Interviewer: We start with a nanobody against a flavin reductase from Micromonosporaceae.

Target sequence: MSGSRSHIPSRPLWYCHSCPGVPWPCPPARASLLAEYADDRTALAVYLGSNLYEALADLHRLRPNPGPDAAAVFARFLAWAVPPRAPYWPEGEPSRNQRP

Starting nanobody: QVQLVESGGGLVQAGDSLRLACAASGITVGTYSMGWFRQAPGKEREYIARIGIIIGRKYYADSVKGRYTISRDNAKNTAYLQMNSLKPEDTANYYCAASKGPGATTRLEDYEYWGQGTQVTVSS

The two are predicted to dock like this:
Amino acid sequence: MSGSRSHIPSRPLWYCHSCPGVPWPCPPARASLLAEYADDRTALAVYLGSNLYEALADLHRLRPNPGPDAAAVFARFLAWAVPPRAPYWPEGEPSRNQRP
Amino acid sequence: QVQLVESGGGLVQAGDSLRLACAASGITVGTYSMGWFRQAPGKEREYIARIGIIIGRKYYADSVKGRYTISRDNAKNTAYLQMNSLKPEDTANYYCAASKGPGATTRLEDYEYWGQGTQVTVSS
Repeated sequence: MSGSRSHIPSRPLWYCHSCPGVPWPCPPARASLLAEYADDRTALAVYLGSNLYEALADLHRLRPNPGPDAAAVFARFLAWAVPPRAPYWPEGEPSRNQRP
Repeated sequence: QVQLVESGGGLVQAGDSLRLACAASGITVGTYSMGWFRQAPGKEREYIARIGIIIGRKYYADSVKGRYTISRDNAKNTAYLQMNSLKPEDTANYYCAASKGPGATTRLEDYEYWGQGTQVTVSS
């Protein structure tokens, strides 16, 4: 039953619990999250977005001036997991179905 | 500071129902996986049920499936375990736990926060 610990975040600094000094999500956490949510990438995005929101609040509380770099925290938490959006050209033919 | 406080345990007869509550502070219940575990005398702590982050998918150990229901009330920041058709074998100390880990894991080490436990005793 018991084995190696999972790669879960440790608040309030959001380092990986199992990888000392490594920001969560660490590479093993990213791999296991992609595998676990392979069939439900919306659920993955919701989970990561929830963590992102809480991490921004925690980091702001710890150092409010100048506060956390929101773009950097977004990239760390969510950008790696969100698939690229399909191109969309609102000035062009919206119904053209220019799908790759 | 995170605190989980279980309540609702007690002595009941076989066939009865009980509802356990786990009041949380220092975390938001809806953004954690909330789990219930139990430990009978002389046994290892075992997984019973889990409710997932945000979407709230519910999972149950085979031993309690169909008899127990996990739920949460985000407004009260509380998770619940409704236990029906109780058997003497359900006698145990029941623990609430919380994890930021996702997924369907039932592993004790994935839960960062634990309550003190509440005793449920089911007499025949």

How does it sit?

Designer: Every structure here, and every gain, loss or neutral result, is a computational estimate rather than a measurement. Numbering runs sequentially along each chain, and substitutions are always in the binder.

In CDR1, T31 and Y32 hydrogen-bond to target E54 and R11, respectively. CDR2's isoleucines lie against target A43, V46 and Y47, while R57 pairs with target D40. In CDR3, K100 reaches target W14, N51 and E54, P102 meets target L33, Y37 and Y47, and R107 and D110 bond to target S6.

Interviewer: The first trial combines K100Y, G101P and P102A. How does affinity compare?

Designer: It is predicted to be far lower, and the binder cannot be placed reliably. Tyrosine cannot reproduce K100's salt bridge to target E54, and proline restricts a formerly flexible backbone. Either could matter.

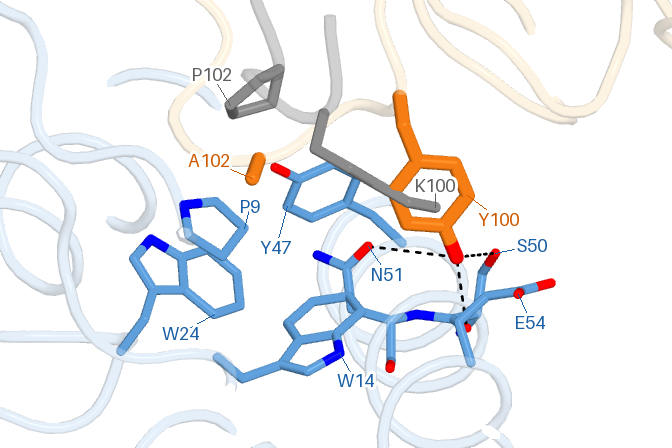
K100Y and P102A near target W14, Y47, N51 and E54, with old side chains gray, new ones orange and target residues blue. Only one of the repeated predictions is pictured each time, with dashes for its possible hydrogen bonds; only those that persist from model to model count as bonds in the text.

Interviewer: What do G101R and E112Q do to the complex's strength?

Designer: They weaken it in the prediction, leaving its geometry uncertain. Both original CDR3 residues only graze the target around I8. Arginine may need more room than glycine leaves.

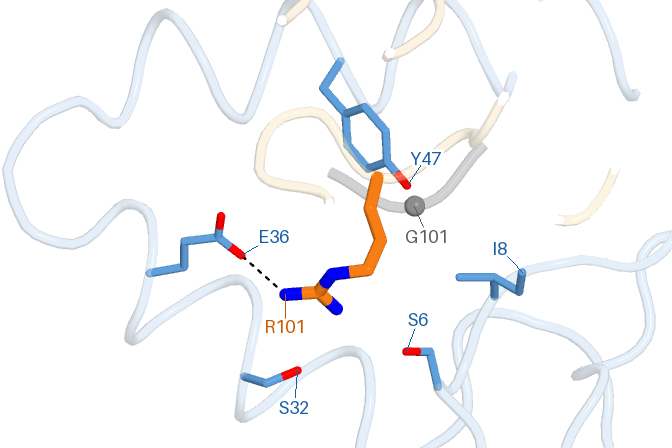
G101R near target I8, E36 and Y47.

Interviewer: Do R57P, G101S and P102V reduce affinity?

Designer: Yes, sharply, as modelled. Proline cannot keep R57's salt bridge to target D40, and CDR3 changes too, but without a dependable structure the cause is unclear.

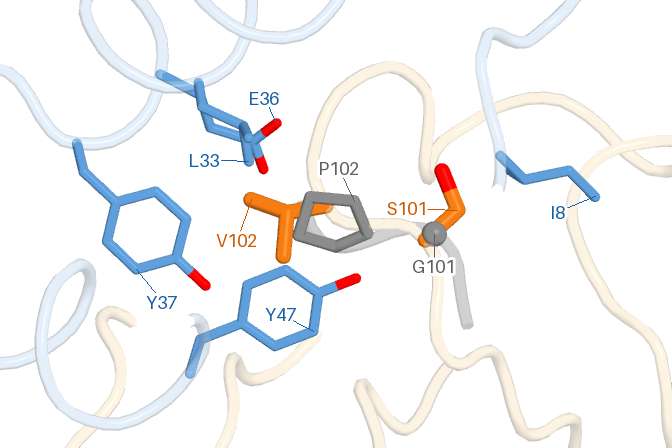
P102V and G101S near target L33, Y37 and Y47.

Interviewer: Should I worry about I53P?

Designer: No, predicted binding improves greatly. Proline keeps isoleucine's contact with target Y47 and adds a backbone hydrogen bond to target Y37. Binder I54 gains contact with target A43 and Y47, and binder Y32 replaces T31 in bonding to target E54, though the salt bridge to target D40 goes. The rigid ring may settle CDR2 into a better fit. This becomes the parent sequence.

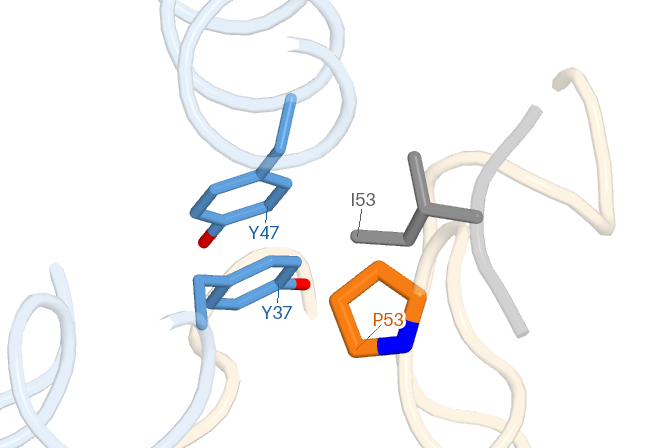
I53P beside target Y37 and Y47.

Interviewer: Would the binder lose grip with K100R and G101V?

Designer: Yes, its computed grip loosens greatly. Arginine keeps the salt bridge to target E54, but loses lysine's contacts with target W14 and S50 and brings positive charge near target R11. Valine presses against target I8, and binder P53 loses its bond to target Y37. Keeping the charge is apparently insufficient for this pair.

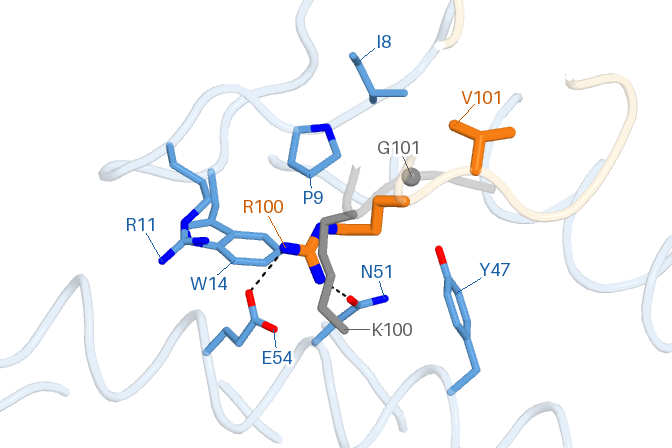
K100R and G101V near target I8, R11, W14 and E54.

Interviewer: Imagine the parent sequence with R57K and P102L. How does it compare?

Designer: Predicted affinity is lower. Leucine extends proline's contacts to target E36 and Y37, but lysine loses arginine's hydrogen bond to the target's E36 backbone. That loss may outweigh the added packing.

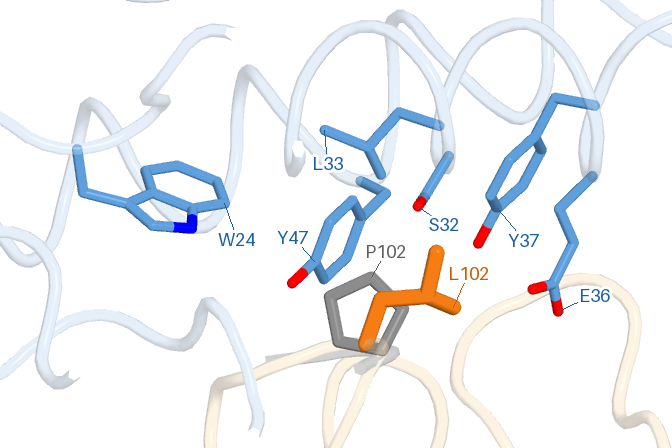
P102L among target L33, E36, Y37 and Y47.

Interviewer: What do T31M, K100L and E109H do?

Designer: They greatly weaken the modelled complex. Methionine meets target S50 as threonine does, and position 109 stays peripheral. Leucine still touches target W14 but cannot make lysine's side-chain bonds to target S50, N51 and E54, which is the likeliest cost.

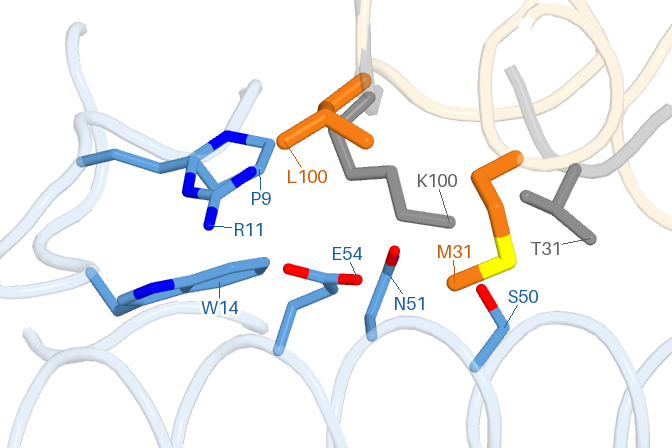
K100L and T31M near target W14, S50, N51 and E54.

Interviewer: Do T31K, P53Y and I55D reduce affinity?

Designer: Yes, the predicted drop is large, and no convincing arrangement emerges. Tyrosine replaces the favorable proline, and aspartate puts negative charge where isoleucine meets target E36 and Y37. Both are plausible liabilities.

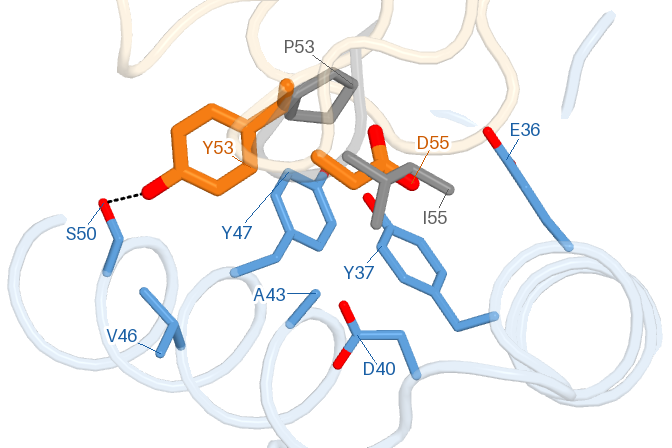
P53Y and I55D near target E36, Y37, D40 and Y47.

Interviewer: Is R57F a concern?

Designer: Yes, binding is predicted to worsen. Phenylalanine lies against target E36 but cannot donate arginine's hydrogen bond to its backbone. This acidic patch seems to prefer a positively charged donor.

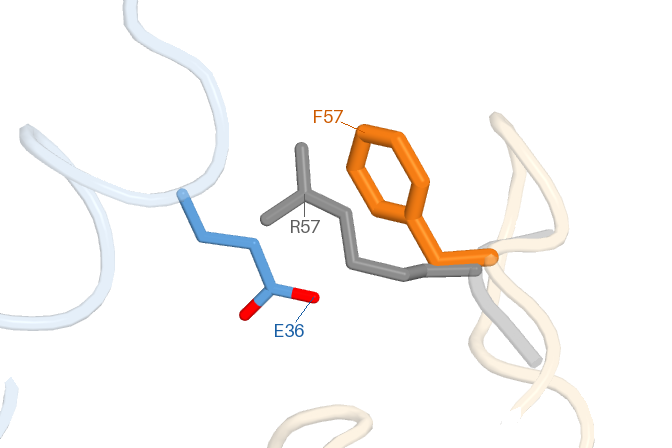
R57F beside target E36.

Interviewer: Would I55N, K58T and T105L loosen its grip?

Designer: No, the predicted grip tightens. Asparagine keeps the contact with target Y37 but drops that with E36, position 58 makes no lasting contact, and L105 brushes target S6 and I8. Elsewhere, binder R50 gains a salt bridge to target E36, and R107 engages target S4 and R5. No substitution can take sole credit, and all three join the parent sequence.

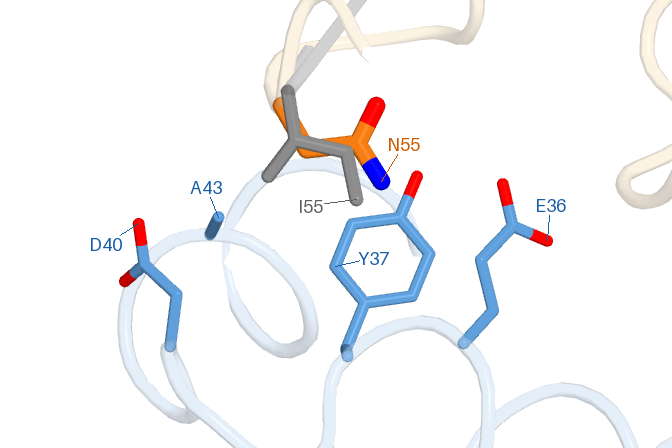
I55N near target E36, Y37 and D40.

Interviewer: How does a version with P102F and R107E compare?

Designer: Its computed affinity is roughly unchanged. Phenylalanine reaches beyond target L33 to S32 and E36, and bonds backbone to backbone with target H7. Glutamate gives up arginine's bond to target S4, but also removes a like charge near target R5. These effects may cancel.

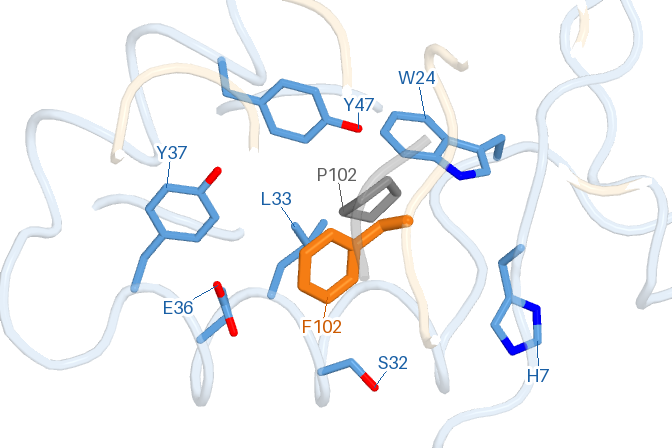
P102F near target H7, S32, L33 and E36.

Interviewer: What do Y32F and S99Q do to the complex?

Designer: They weaken it greatly in the prediction. Lacking the hydroxyl, binder F32 loses the hydrogen bonds to target R11 and E54. The larger Q99 presses on target I8, and binder R107 loses its hold on target S4 and R5. The two effects cannot be separated.

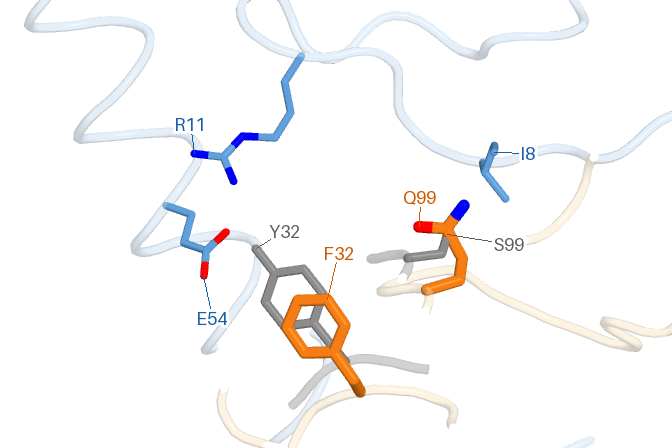
Y32F and S99Q near target I8, R11 and E54.

Interviewer: Do G52L and P102I reduce affinity?

Designer: No, they are predicted to raise it. Leucine reaches target E36, which glycine does not, and isoleucine adds target S32, E36 and Y47 to proline's contact with L33. Target E36 trades binder R50 and G103 for new bonds with N55, R57 and Y59. Fuller packing around this helix may explain the gain. The parent sequence takes both.

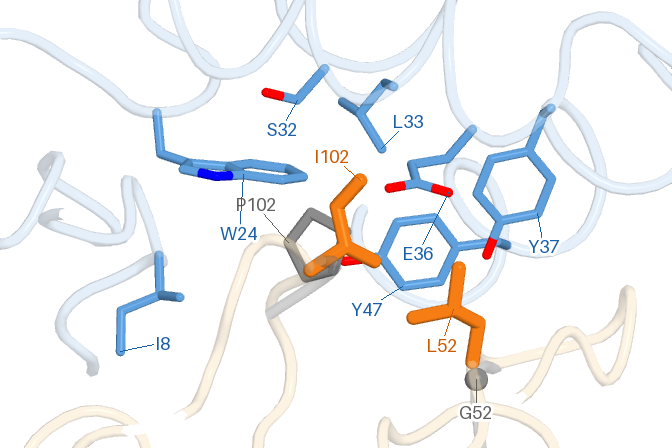
P102I and G52L near target S32, L33, E36 and Y47.

Interviewer: Should T31S, A104S and T106I worry me?

Designer: No, they seem to leave predicted binding alone. S31 has less contact with target S50 than threonine, S104 gains hydrogen bonds to target S4 and S6, and I106 just skims target G3. The new bonds bring no net benefit, so the parent sequence stays.

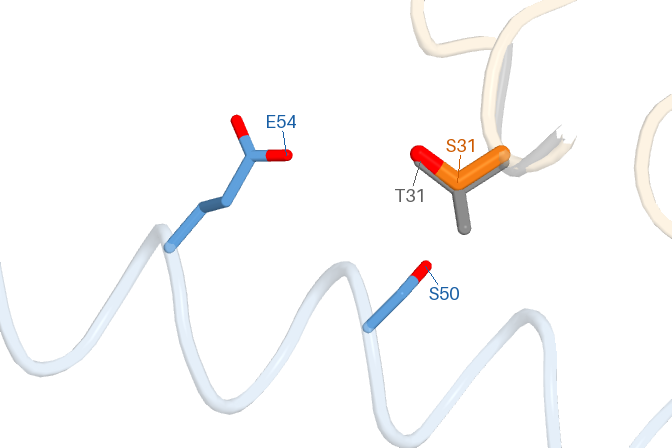
T31S near target S50 and E54.

Interviewer: Would it lose grip with Y32N, I102S and D110Q?

Designer: No, its modelled grip stays about the same. Binder N32 loses the bonds to target R11 and E54, S102 exchanges some packing for a hydrogen bond to target Y37, and Q110 keeps the bond to target S6. So the binder's Y32 bonds are dispensable in this combination, and their loss may not explain the earlier drop with Y32F and S99Q.

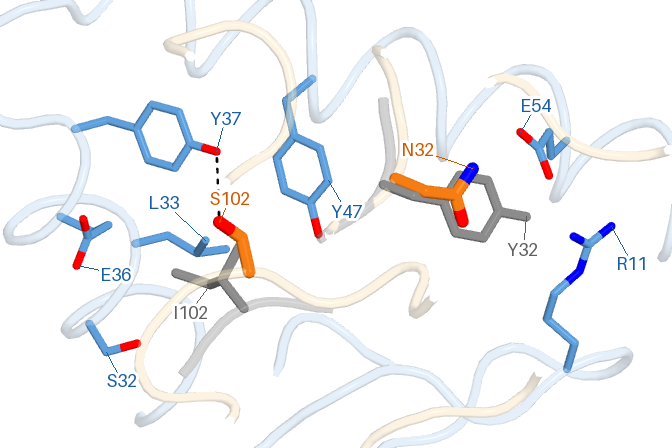
I102S and Y32N near target R11, Y37, Y47 and E54.

Interviewer: How does affinity compare with P53S, S99T and E112G?

Designer: It is predicted to be far lower, with no trustworthy placement. Binder S99 and E112 touch the target only lightly, so I suspect the loss of proline beside target Y37 and Y47, though position 99 could contribute.

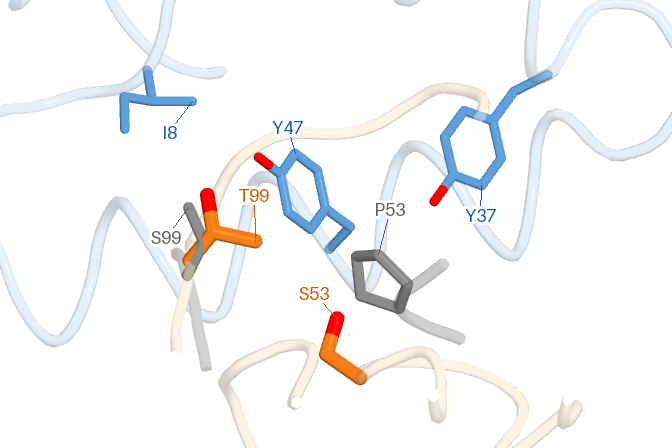
P53S and S99T near target I8, Y37 and Y47.

Interviewer: What do A104S and E112Q do?

Designer: Nothing notable to predicted strength. This time S104 only grazes target S4 and S6, much like alanine, and position 112 shifts its faint contact from target R11 to I8 and P9. Both look tolerant of these small changes.

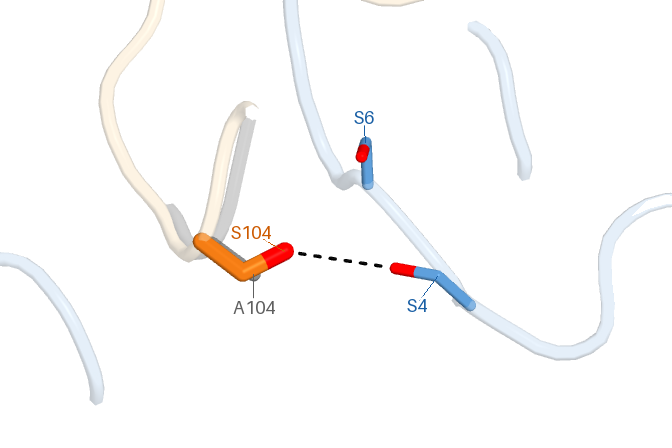
A104S near target S4 and S6.

Interviewer: Which design is best overall?

Designer: The one carrying G52L, I53P, I55N, K58T, P102I and T105L. It has a confidently modelled interface and is predicted to bind far better than the start.

Final sequence: QVQLVESGGGLVQAGDSLRLACAASGITVGTYSMGWFRQAPGKEREYIARILPINGRTYYADSVKGRYTISRDNAKNTAYLQMNSLKPEDTANYYCAASKGIGALTRLEDYEYWGQGTQVTVSS

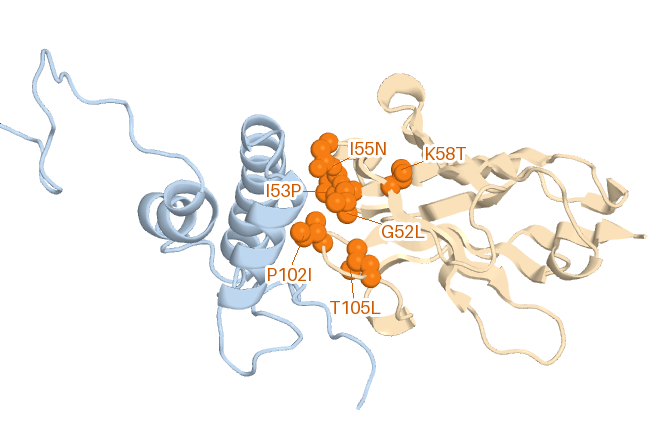
The final complex, with the target pale blue, the binder pale orange and side chains that differ from the start as orange spheres.

Interviewer: What does this target want from a binder?

Designer: The predictions favor a close fit to the helical surface around target E36, Y37 and Y47. Binder P53 has the clearest support, with I54 covering target A43, V46 and Y47 beside it. Around target E36 and D39, they favor binder R57, with N55 and Y59 also hydrogen-bonding to E36. Binder L52 and I102 help as a pair, though 102 accepts aromatic or small polar side chains in some combinations.

They also favor lysine at binder position 100, whose chain lies against target W14 and whose amine suits target S50, N51 and E54. Binder Y32 is worth keeping, though it is not always essential. Extra hydrogen bonds to the target's N-terminal loop are no guarantee of a gain.

Avoid phenylalanine at binder position 57, and be wary of replacing P53 or K100 or enlarging S99 or G101. Every trial making those replacements fares worse in the predictions, although each changes something else too.